Q: Let's work through an antibody Fv, a paired VH and VL, aimed at a HEPN domain-containing protein from Rhodothermales. Residues are numbered sequentially along each chain as shown. The target chain reads: MSAHSHLQFRLREARRWLRYAQEDLTTAQRLLAMGEVIPRHPAWLAQQAAEKALKAVLIAEGIFFPRTHDLEALHTRIPSRWRVRHLQVDLERLTEYAVEARYPGDLPDISFEEARAAVADAARIVQAVASEMPKSPEISST
The starting VH and VL read: VH: QVQLVQSGAEVRKPGASVKVSCKASGDTFGRYAISWVRQAPGQGLEWMGSINRLYGTTAYAQKFQGRVTITADESTSTAYMELSSLRSEDTAIYYCARRPLGGEYLDSWGKGTLVTVSS VL: DIQMTQSPSTLSASIGDRVTITCRASEGITDSLAWYQQKPGKAPKLLIYKASTLQSGAPSRFSGSGSGTDFTLTISSLQPDDFATYYCQQKVNRLYTFGGGTKLEIK

Modelled complex:
Amino acid sequence: MSAHSHLQFRLREARRWLRYAQEDLTTAQRLLAMGEVIPRHPAWLAQQAAEKALKAVLIAEGIFFPRTHDLEALHTRIPSRWRVRHLQVDLERLTEYAVEARYPGDLPDISFEEARAAVADAARIVQAVASEMPKSPEISST
Amino acid sequence: QVQLVQSGAEVRKPGASVKVSCKASGDTFGRYAISWVRQAPGQGLEWMGSINRLYGTTAYAQKFQGRVTITADESTSTAYMELSSLRSEDTAIYYCARRPLGGEYLDSWGKGTLVTVSS
Amino acid sequence: DIQMTQSPSTLSASIGDRVTITCRASEGITDSLAWYQQKPGKAPKLLIYKASTLQSGAPSRFSGSGSGTDFTLTISSLQPDDFATYYCQQKVNRLYTFGGGTKLEIK
Repeated sequence: MSAHSHLQFRLREARRWLRYAQEDLTTAQRLLAMGEVIPRHPAWLAQQAAEKALKAVLIAEGIFFPRTHDLEALHTRIPSRWRVRHLQVDLERLTEYAVEARYPGDLPDISFEEARAAVADAARIVQAVASEMPKSPEISST
Repeated sequence: QVQLVQSGAEVRKPGASVKVSCKASGDTFGRYAISWVRQAPGQGLEWMGSINRLYGTTAYAQKFQGRVTITADESTSTAYMELSSLRSEDTAIYYCARRPLGGEYLDSWGKGTLVTVSS
Repeated sequence: DIQMTQSPSTLSASIGDRVTITCRASEGITDSLAWYQQKPGKAPKLLIYKASTLQSGAPSRFSGSGSGTDFTLTISSLQPDDFATYYCQQKVNRLYTFGGGTKLEIK
């Protein structure tokens, strides 16, 4: 596979992951706009959106990453040229929703304010990634 | 509520290692991060490192990188901090403290463990 | 690493005074700031978190304010029990930094 074809494959895969990240984020935002939201649902989707966006960057760069929900583990592998590398977001806190929001436990329920903050943080991450993701060459159409 | 019970005072010679324990009451130990913070006599608080048991990750302050190891044992709900290559400057009270899930702060502290390093 | 500069290092005040302690971050930390009170021979105790939220059981005379880089702890009317050292702390991701502390001495 040529260097050009290998890059095209990576960028196509990266955009698939970013699309899924955007879909998760959009659903989380819609849930927050509802009058009767269950806060753990948008919080869980916020973590998923952020995870997929960070993985999209690593795929685009050809950087291997472990199977993990740990957003900081993904983030630290991102080259410093990406805006997302420099965002001031508490990734440890956002990471914790991968379990806290999915499974019953001893902690108090996730609040609406916590879910709103999580979705806002995920939006910042997804938007930073989307703004810098290289476009794939288009197949000519009219 | 969470109570953090630390091991007793330790005396060590320079060059030795020390391992301090911090036992958390309650079934949610693996859902919290445990941080270690020390305080030398007459000085301020100094964060050393943390372990997040939910994901099994550790972080260390740059000053202690290579000398500190933080571990945890889920079966006993106990975190450990081991500091190697001890010097007299390591004489301090060593606190463990809990960060709750979703928190950016330490809401429960152990009573501290005095570690004295002297020849 | 983010540096936390706390001032003053020592403050003398009278009972009933309004007291202000400041903490400055070298970079923006949004509202990720906590304040701790430590009395001699005791572990630190959480007083305020997320810059302005009073911890359960803390006296209402304590308040916190600020966002970004500049933060303030205020005691509206100083009481004898407030004799202590106060620390600010930030956390971004897994990394913590404490301020140098402010020793509050009552005249």
How does this design sit on the target?

A: That can't be said with any confidence, because the model doesn't settle on a trustworthy placement for it. Everything here, structures and binding outcomes alike, is predicted from modeled complexes of target and binder, not measured. Each candidate is judged against the current lead, and a substitution is carried forward only if computed binding improves.

Q: The first candidate is VH Glu104→Gln, near the end of CDR-H3. It swaps an acid for its neutral, similarly sized amide. What happens?

A: Computed binding goes up sharply, and Gln104 becomes part of the current lead. The starting contacts of Glu104 are unknown, but Gln104 now lies against the target's Asp90 and Arg93 and hydrogen-bonds to both. A likely reason is charge: a neutral side chain avoids the repulsion an acid would feel beside Asp90, yet can still hydrogen-bond.

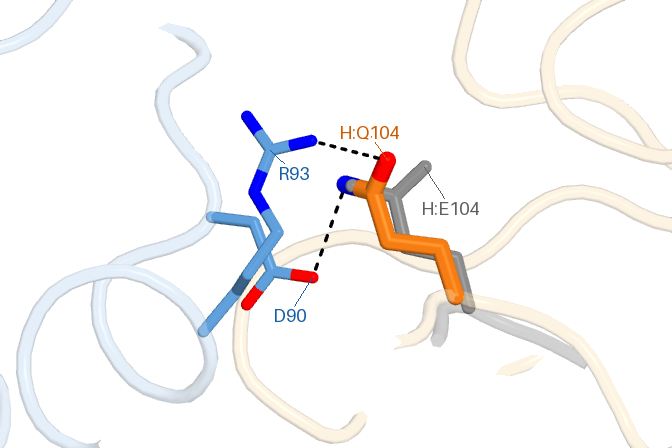
Close-up of VH Glu104→Gln near the target's Asp90 and Arg93, with the old side chain gray, the new one orange and the target's residues blue. In every panel, a dashed line is a polar contact in that particular model; the discussion ignores those that don't recur across predictions.

Q: Next is VH Leu101→Tyr, also in CDR-H3. Leu101 rests against Glu96 on a target helix. What does a larger, aromatic side chain with a hydroxyl do there?

A: Computed binding stays about level, so Leu101 remains. Tyr101 rests against the same Glu96, which may be why so little changes. Elsewhere, VH Arg31 gains contact with the target's Leu107, while VL Arg94 loses a salt bridge with Glu72.

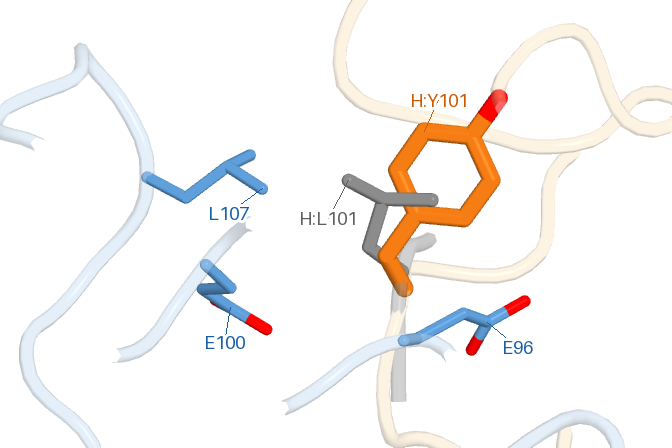
Close-up of VH Leu101→Tyr with the target's Glu96, Glu100 and Leu107.

Q: Now the light chain: VL Gly28→Asp, in CDR-L1. Gly28 has no steady contact with the target. Does an acidic side chain find one?

A: Computed binding holds steady, and Gly28 stays. Asp28 only grazes the target's Gln88, so the substitution adds little at the interface. VL Val92 picks up contact with Val89, with no visible benefit overall.

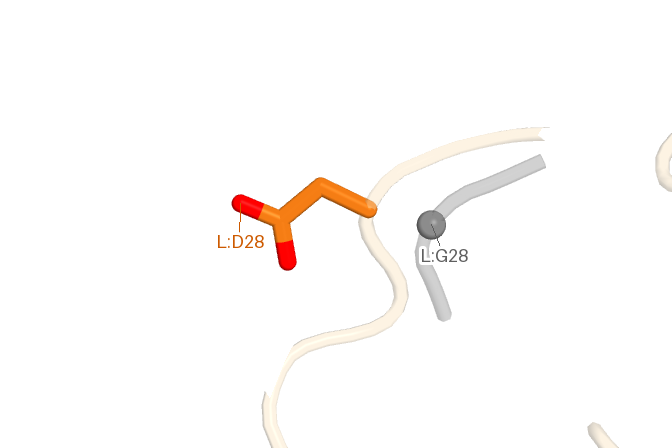
Close-up of VL Gly28→Asp, with no target residue close enough to be drawn.

Q: Back in CDR-H3, VH Arg99 lies along the target's Glu92 and forms salt bridges with Glu92 and Glu96. The candidate is VH Arg99→Lys, which keeps the positive charge. How does it fare?

A: Computed binding goes down, and Arg99 is kept. Lys99 holds its salt bridge with Glu96 but loses both the salt bridge and the packing at Glu92. Arginine's broader charged group probably suits two neighboring acids better than lysine's single amine. Other contacts shift too: VH Asn52 loses a hydrogen bond to Glu96 and Gln104 loses one to Arg93, while VH Thr57 gains one to Asp70.

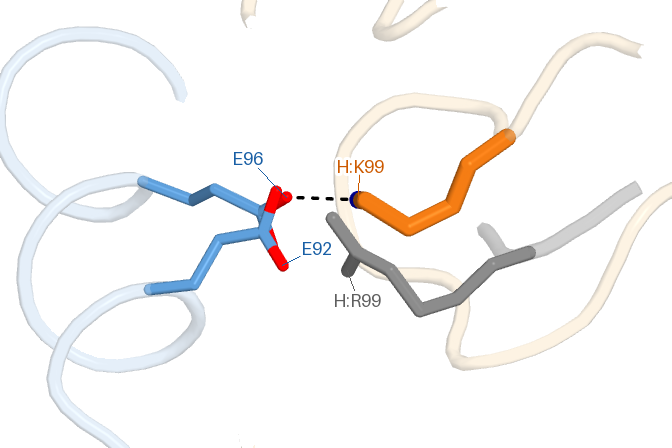
Close-up of VH Arg99→Lys beside the target's Glu92 and Glu96.

Q: At the same position, VH Arg99→Asn gives up the charge altogether for a short, polar amide. What then?

A: Computed binding drops sharply, so Arg99 stays. The model no longer finds a dependable placement, which leaves no new contacts to read. The plainest inference is that an uncharged side chain can't replace the salt bridges to Glu92 and Glu96. Taken with the lysine result, positive charge appears necessary here but not sufficient.

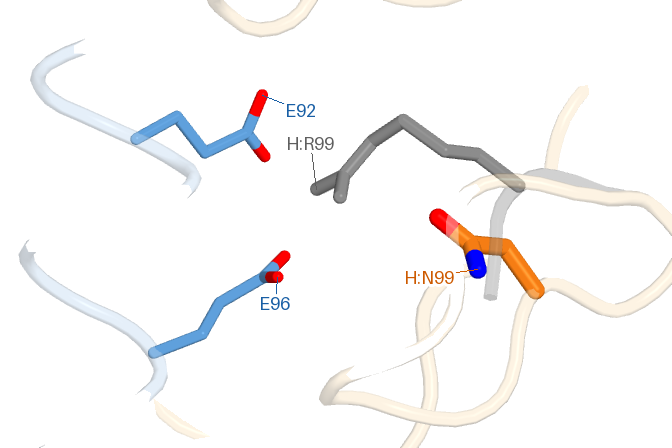
Close-up of VH Arg99→Asn beside the target's Glu92 and Glu96.

Q: In CDR-H1, VH Arg31 lightly touches Pro104, Gly105 and Leu107, all in a target loop. The candidate is VH Arg31→Leu, greasy and uncharged. Does it suit that loop?

A: No: computed binding falls steeply, the placement becomes unreliable, and Arg31 remains. Such light contacts don't explain so large a loss. Missing positive charge near an acid-rich surface is a possible cause, but only an inference.

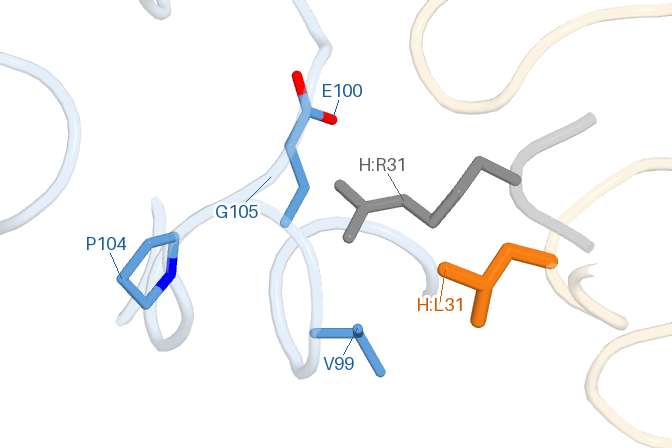
Close-up of VH Arg31→Leu with the target's Val99, Glu100, Pro104 and Gly105.

Q: VL Lys91, in CDR-L3, forms salt bridges with the target's Asp90 and Glu92. What if VL Lys91→Gly removes the side chain?

A: Computed binding goes down heavily, and Lys91 is retained. The model loses its confident placement as well. Glycine has no side chain to answer those two acids, so the lost salt bridges are a reasonable explanation.

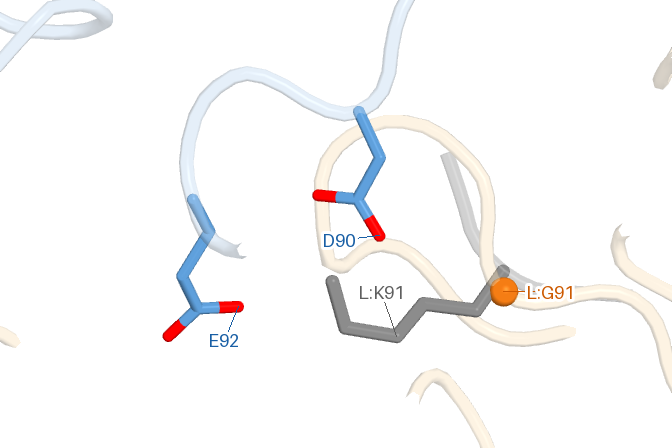
Close-up of VL Lys91→Gly, laid onto the earlier design's pose, with the target's Asp90 and Glu92.

Q: Return to VH Leu101, which rests against Glu96. This time the candidate is VH Leu101→Asp. How does an acid do there?

A: Badly: computed binding sinks by a large margin, no reliable placement survives, and Leu101 stays. A negative side chain next to Glu96 would be expected to meet repulsion, and it also gives up leucine's nonpolar bulk.

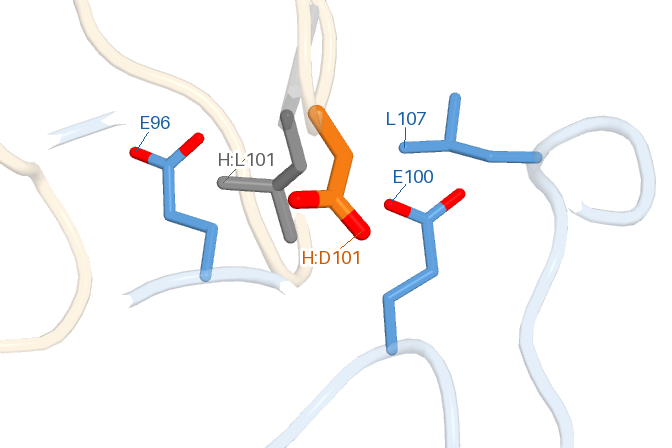
Close-up of VH Leu101→Asp, laid onto the earlier design's pose, with the target's Glu96, Glu100 and Leu107.

Q: VH Arg31 comes up again, now as VH Arg31→Lys. The charge stays but the group carrying it changes. Is that different from leucine?

A: Yes. Computed binding is practically unchanged, and the current lead keeps Arg31. Lys31 merely brushes Pro104, losing the light touches on Gly105 and Leu107. That lysine is tolerated where leucine isn't fits the idea that positive charge matters here.

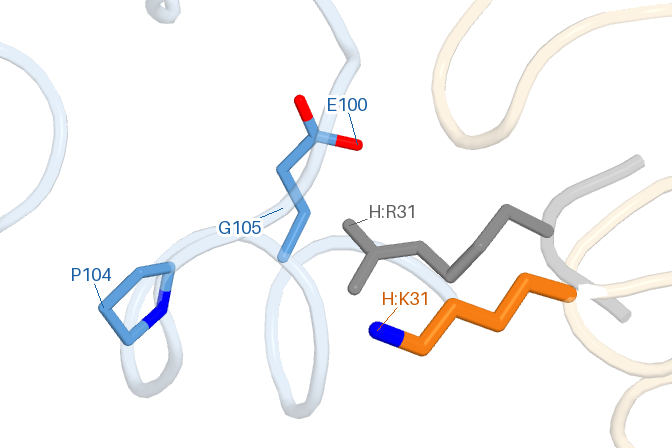
Close-up of VH Arg31→Lys with the target's Glu100, Pro104 and Gly105.

Q: Its neighbor, VH Tyr32, has no steady target contact in the current lead. What does VH Tyr32→Arg bring to CDR-H1?

A: No real change in computed binding, so Tyr32 stays. Arg32 comes just close enough to skim Asp106 and Leu107 in the target loop. No salt bridge with Asp106 appears, which may be why the added charge earns nothing.

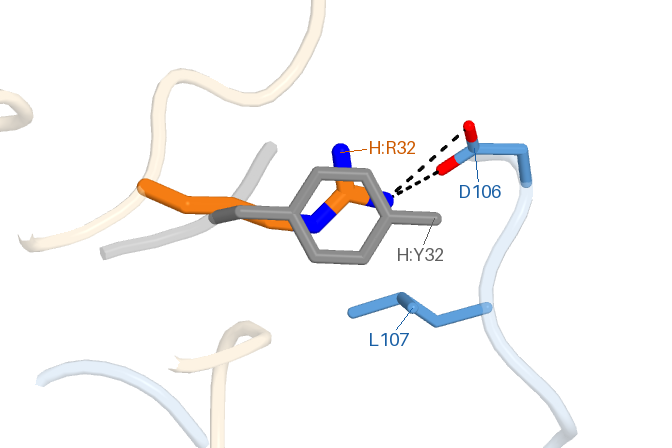
Close-up of VH Tyr32→Arg with the target's Asp106 and Leu107.

Q: VH Gly103, in CDR-H3, also lacks a steady contact. The candidate is VH Gly103→Arg, a long, charged side chain in place of none. Where does it go?

A: Computed binding goes up, and Arg103 joins Gln104 in the current lead. The new side chain hydrogen-bonds to the backbone of Pro108 and Asp109 in a target loop and forms a salt bridge with Glu114 on a helix. Its length and charge plausibly account for the gain. Around it, VH Arg31 now forms a salt bridge with Glu100 and lies against Glu100 and Leu107, while VH Arg99 loses its packing on Glu92.

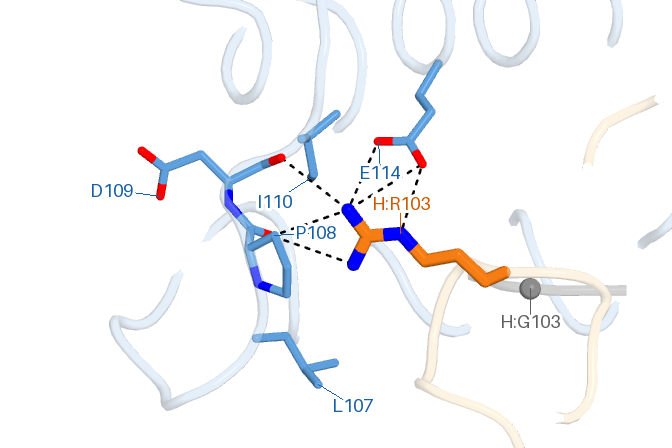
Close-up of VH Gly103→Arg with the target's Leu107, Pro108, Asp109, Ile110 and Glu114.

Q: VH Pro100, in CDR-H3, sits against the target's Leu107. What follows from VH Pro100→Asn, which puts a polar amide there?

A: Computed binding goes down by a wide margin, and Pro100 is kept. Asn100 has only a glancing touch on Leu107; a polar side chain is probably a poor match for that greasy one. The damage spreads, too: VH Thr28 loses a hydrogen bond to Asp106, and VH Arg31 loses its salt bridge and packing with Glu100.

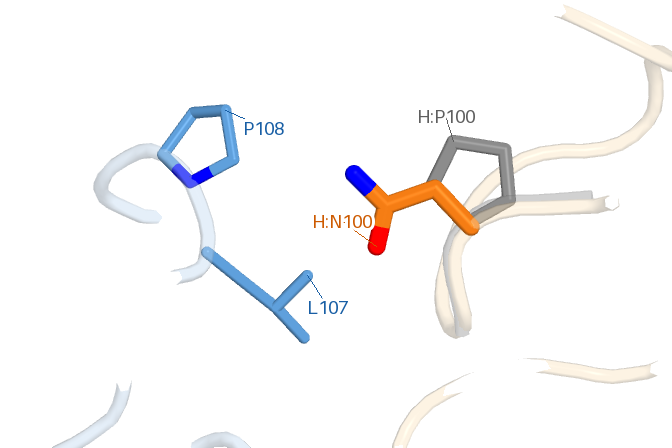
Close-up of VH Pro100→Asn with the target's Leu107 and Pro108.

Q: In the current lead, VH Arg31 has a salt bridge with Glu100, a hydrogen bond to the backbone of Pro104, and packing on Glu100 and Leu107. What does VH Arg31→Ser, small and neutral, do to that?

A: Computed binding goes down, though less drastically than with leucine in the earlier lead. Arg31 stays. Ser31 makes no steady contact with the target, being too short and uncharged to replace those interactions. VH Thr28 also loses its hydrogen bond to Asp106, VH Pro100 its packing on Leu107, and VL Arg94 a salt bridge with Asp70. VH Tyr55 gains a hydrogen bond to the backbone of Thr95, which doesn't make up the difference.

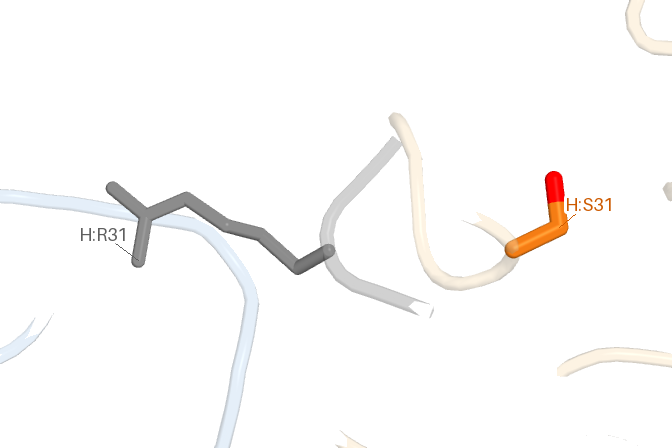
Close-up of VH Arg31→Ser, with the old binder laid onto the new pose and no target residue close enough to be drawn.

Q: VH Leu101 now rests against both Glu96 and Glu100. How does VH Leu101→Phe, a flat aromatic ring, compare?

A: Computed binding goes up, and Phe101 enters the current lead alongside Gln104 and Arg103. The contacts don't explain it: Phe101 stays against Glu96 but drops Glu100, and VL Arg94 loses its salt bridge with Asp70. Aromaticity alone isn't a safe explanation either, since tyrosine brought no gain here in an earlier lead.

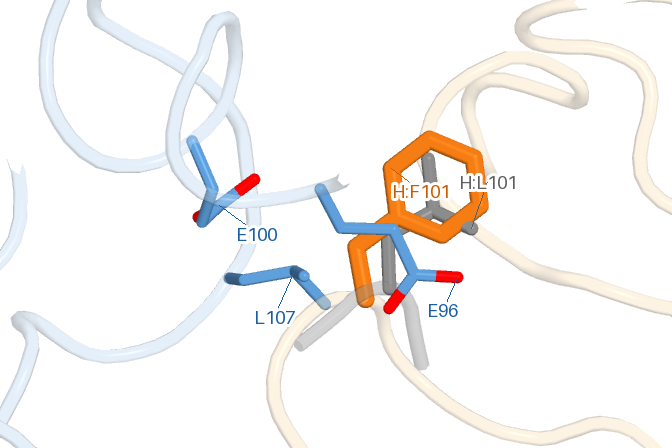
Close-up of VH Leu101→Phe with the target's Glu96, Glu100 and Leu107.

Q: If a ring is acceptable, what about a smaller, more polar one, VH Phe101→His?

A: Computed binding barely moves, and Phe101 remains. His101 touches both Glu96 and Glu100, but VH Leu54 gives up its contact with Val99. Those changes may offset each other.

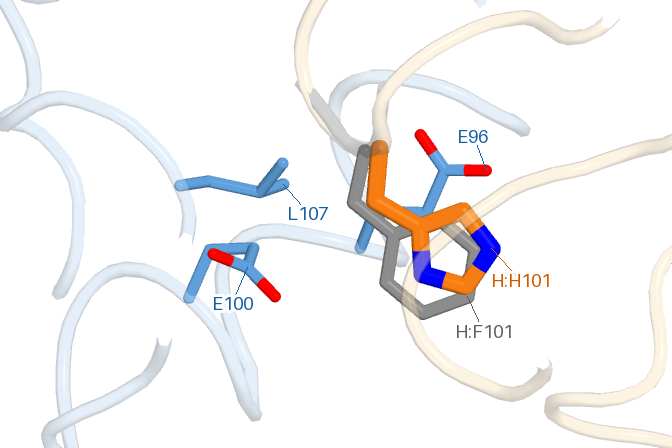
Close-up of VH Phe101→His with the target's Glu96, Glu100 and Leu107.

Q: In CDR-L3, VL Asn93 makes light contact with Gln88, Asp90 and Glu92. Does VL Asn93→Ala, which trims away the amide, matter?

A: Hardly: computed binding remains about the same, and Asn93 stays. Ala93 makes similarly light contact with Gln88, Val89 and Asp90, so the amide seems to contribute little. VL Arg94 loses its packing on Glu72, without a clear cost.

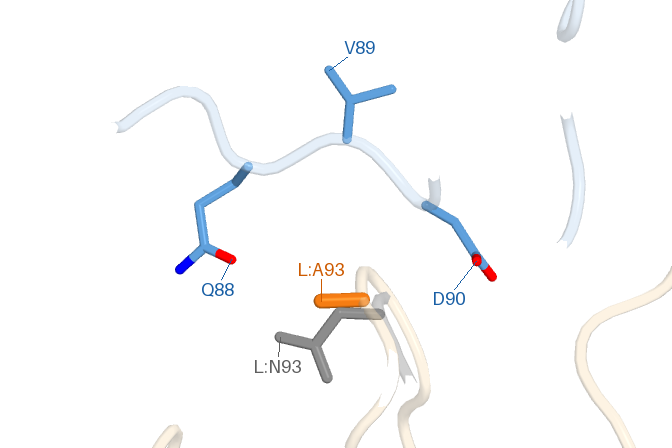
Close-up of VL Asn93→Ala with the target's Gln88, Val89 and Asp90.

Q: One more look at VH Pro100, which still sits against Leu107. The candidate is VH Pro100→Val, nonpolar like proline but without its ring. Is greasiness enough?

A: Apparently not. Computed binding goes down, and Pro100 is retained. Val100 keeps the contact with Leu107, but VH Tyr32 loses its own contact there and VH Tyr55 comes away from His69. Proline's rigidity may help hold the loop, though the contacts can't prove it.

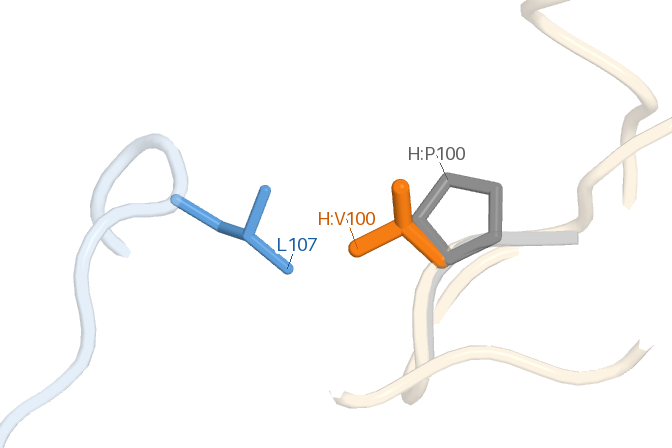
Close-up of VH Pro100→Val with the target's Leu107.

Q: So which design finishes as the overall best, and how does it sit?

A: It is the lead carrying VH Glu104→Gln, Gly103→Arg and Leu101→Phe. Its computed binding is far above the start's, and the model now places it confidently, though whether it really binds is unknown. Its VH and VL read: VH: QVQLVQSGAEVRKPGASVKVSCKASGDTFGRYAISWVRQAPGQGLEWMGSINRLYGTTAYAQKFQGRVTITADESTSTAYMELSSLRSEDTAIYYCARRPFGRQYLDSWGKGTLVTVSS VL: DIQMTQSPSTLSASIGDRVTITCRASEGITDSLAWYQQKPGKAPKLLIYKASTLQSGAPSRFSGSGSGTDFTLTISSLQPDDFATYYCQQKVNRLYTFGGGTKLEIK

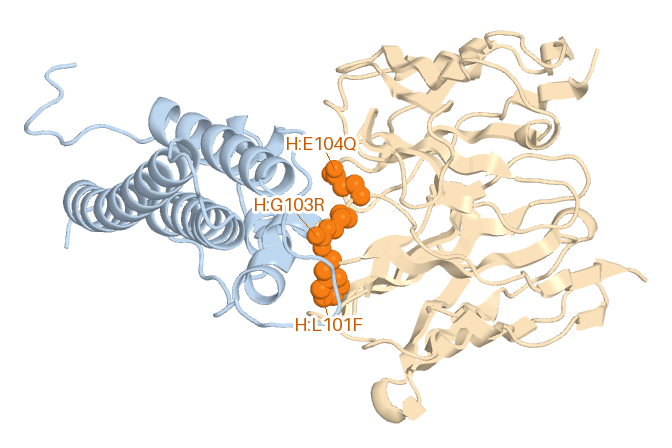
The whole final complex, with the target pale blue, the binder pale orange, and the side chains that differ from the start shown as orange spheres.

Q: What, then, does this target want from a binder?

A: The predictions favor positive charge set against an acidic surface. VH Arg99 answers Glu92 and Glu96, and arginine is preferred over lysine, with asparagine much worse. VL Lys91 answers Asp90 and Glu92, and removing its side chain is costly. VH Arg31 reaches Glu100 and the Pro104 backbone; lysine held level there, but only before the Glu100 salt bridge appeared, while leucine and serine both lost ground. VH Arg103 reaches Glu114 and the nearby loop, a clear improvement on glycine.

Around those charges, VH Pro100 is favored against Leu107, where neither polar asparagine nor nonpolar valine serves as well. VH 101, beside Glu96, accepts leucine or an aromatic ring, with phenylalanine ahead of leucine for reasons the contacts leave open. At VH 104, neutral, polar glutamine is preferred to glutamate beside Asp90 and Arg93. VL 28 and 93 look permissive in the substitutions tried, as does VH 32, though Tyr32 does touch Leu107 in the final model.

What the predictions advise against is acid at VH 101 or 104, and loss of the basic side chains at VH 31, VH 99 and VL 91.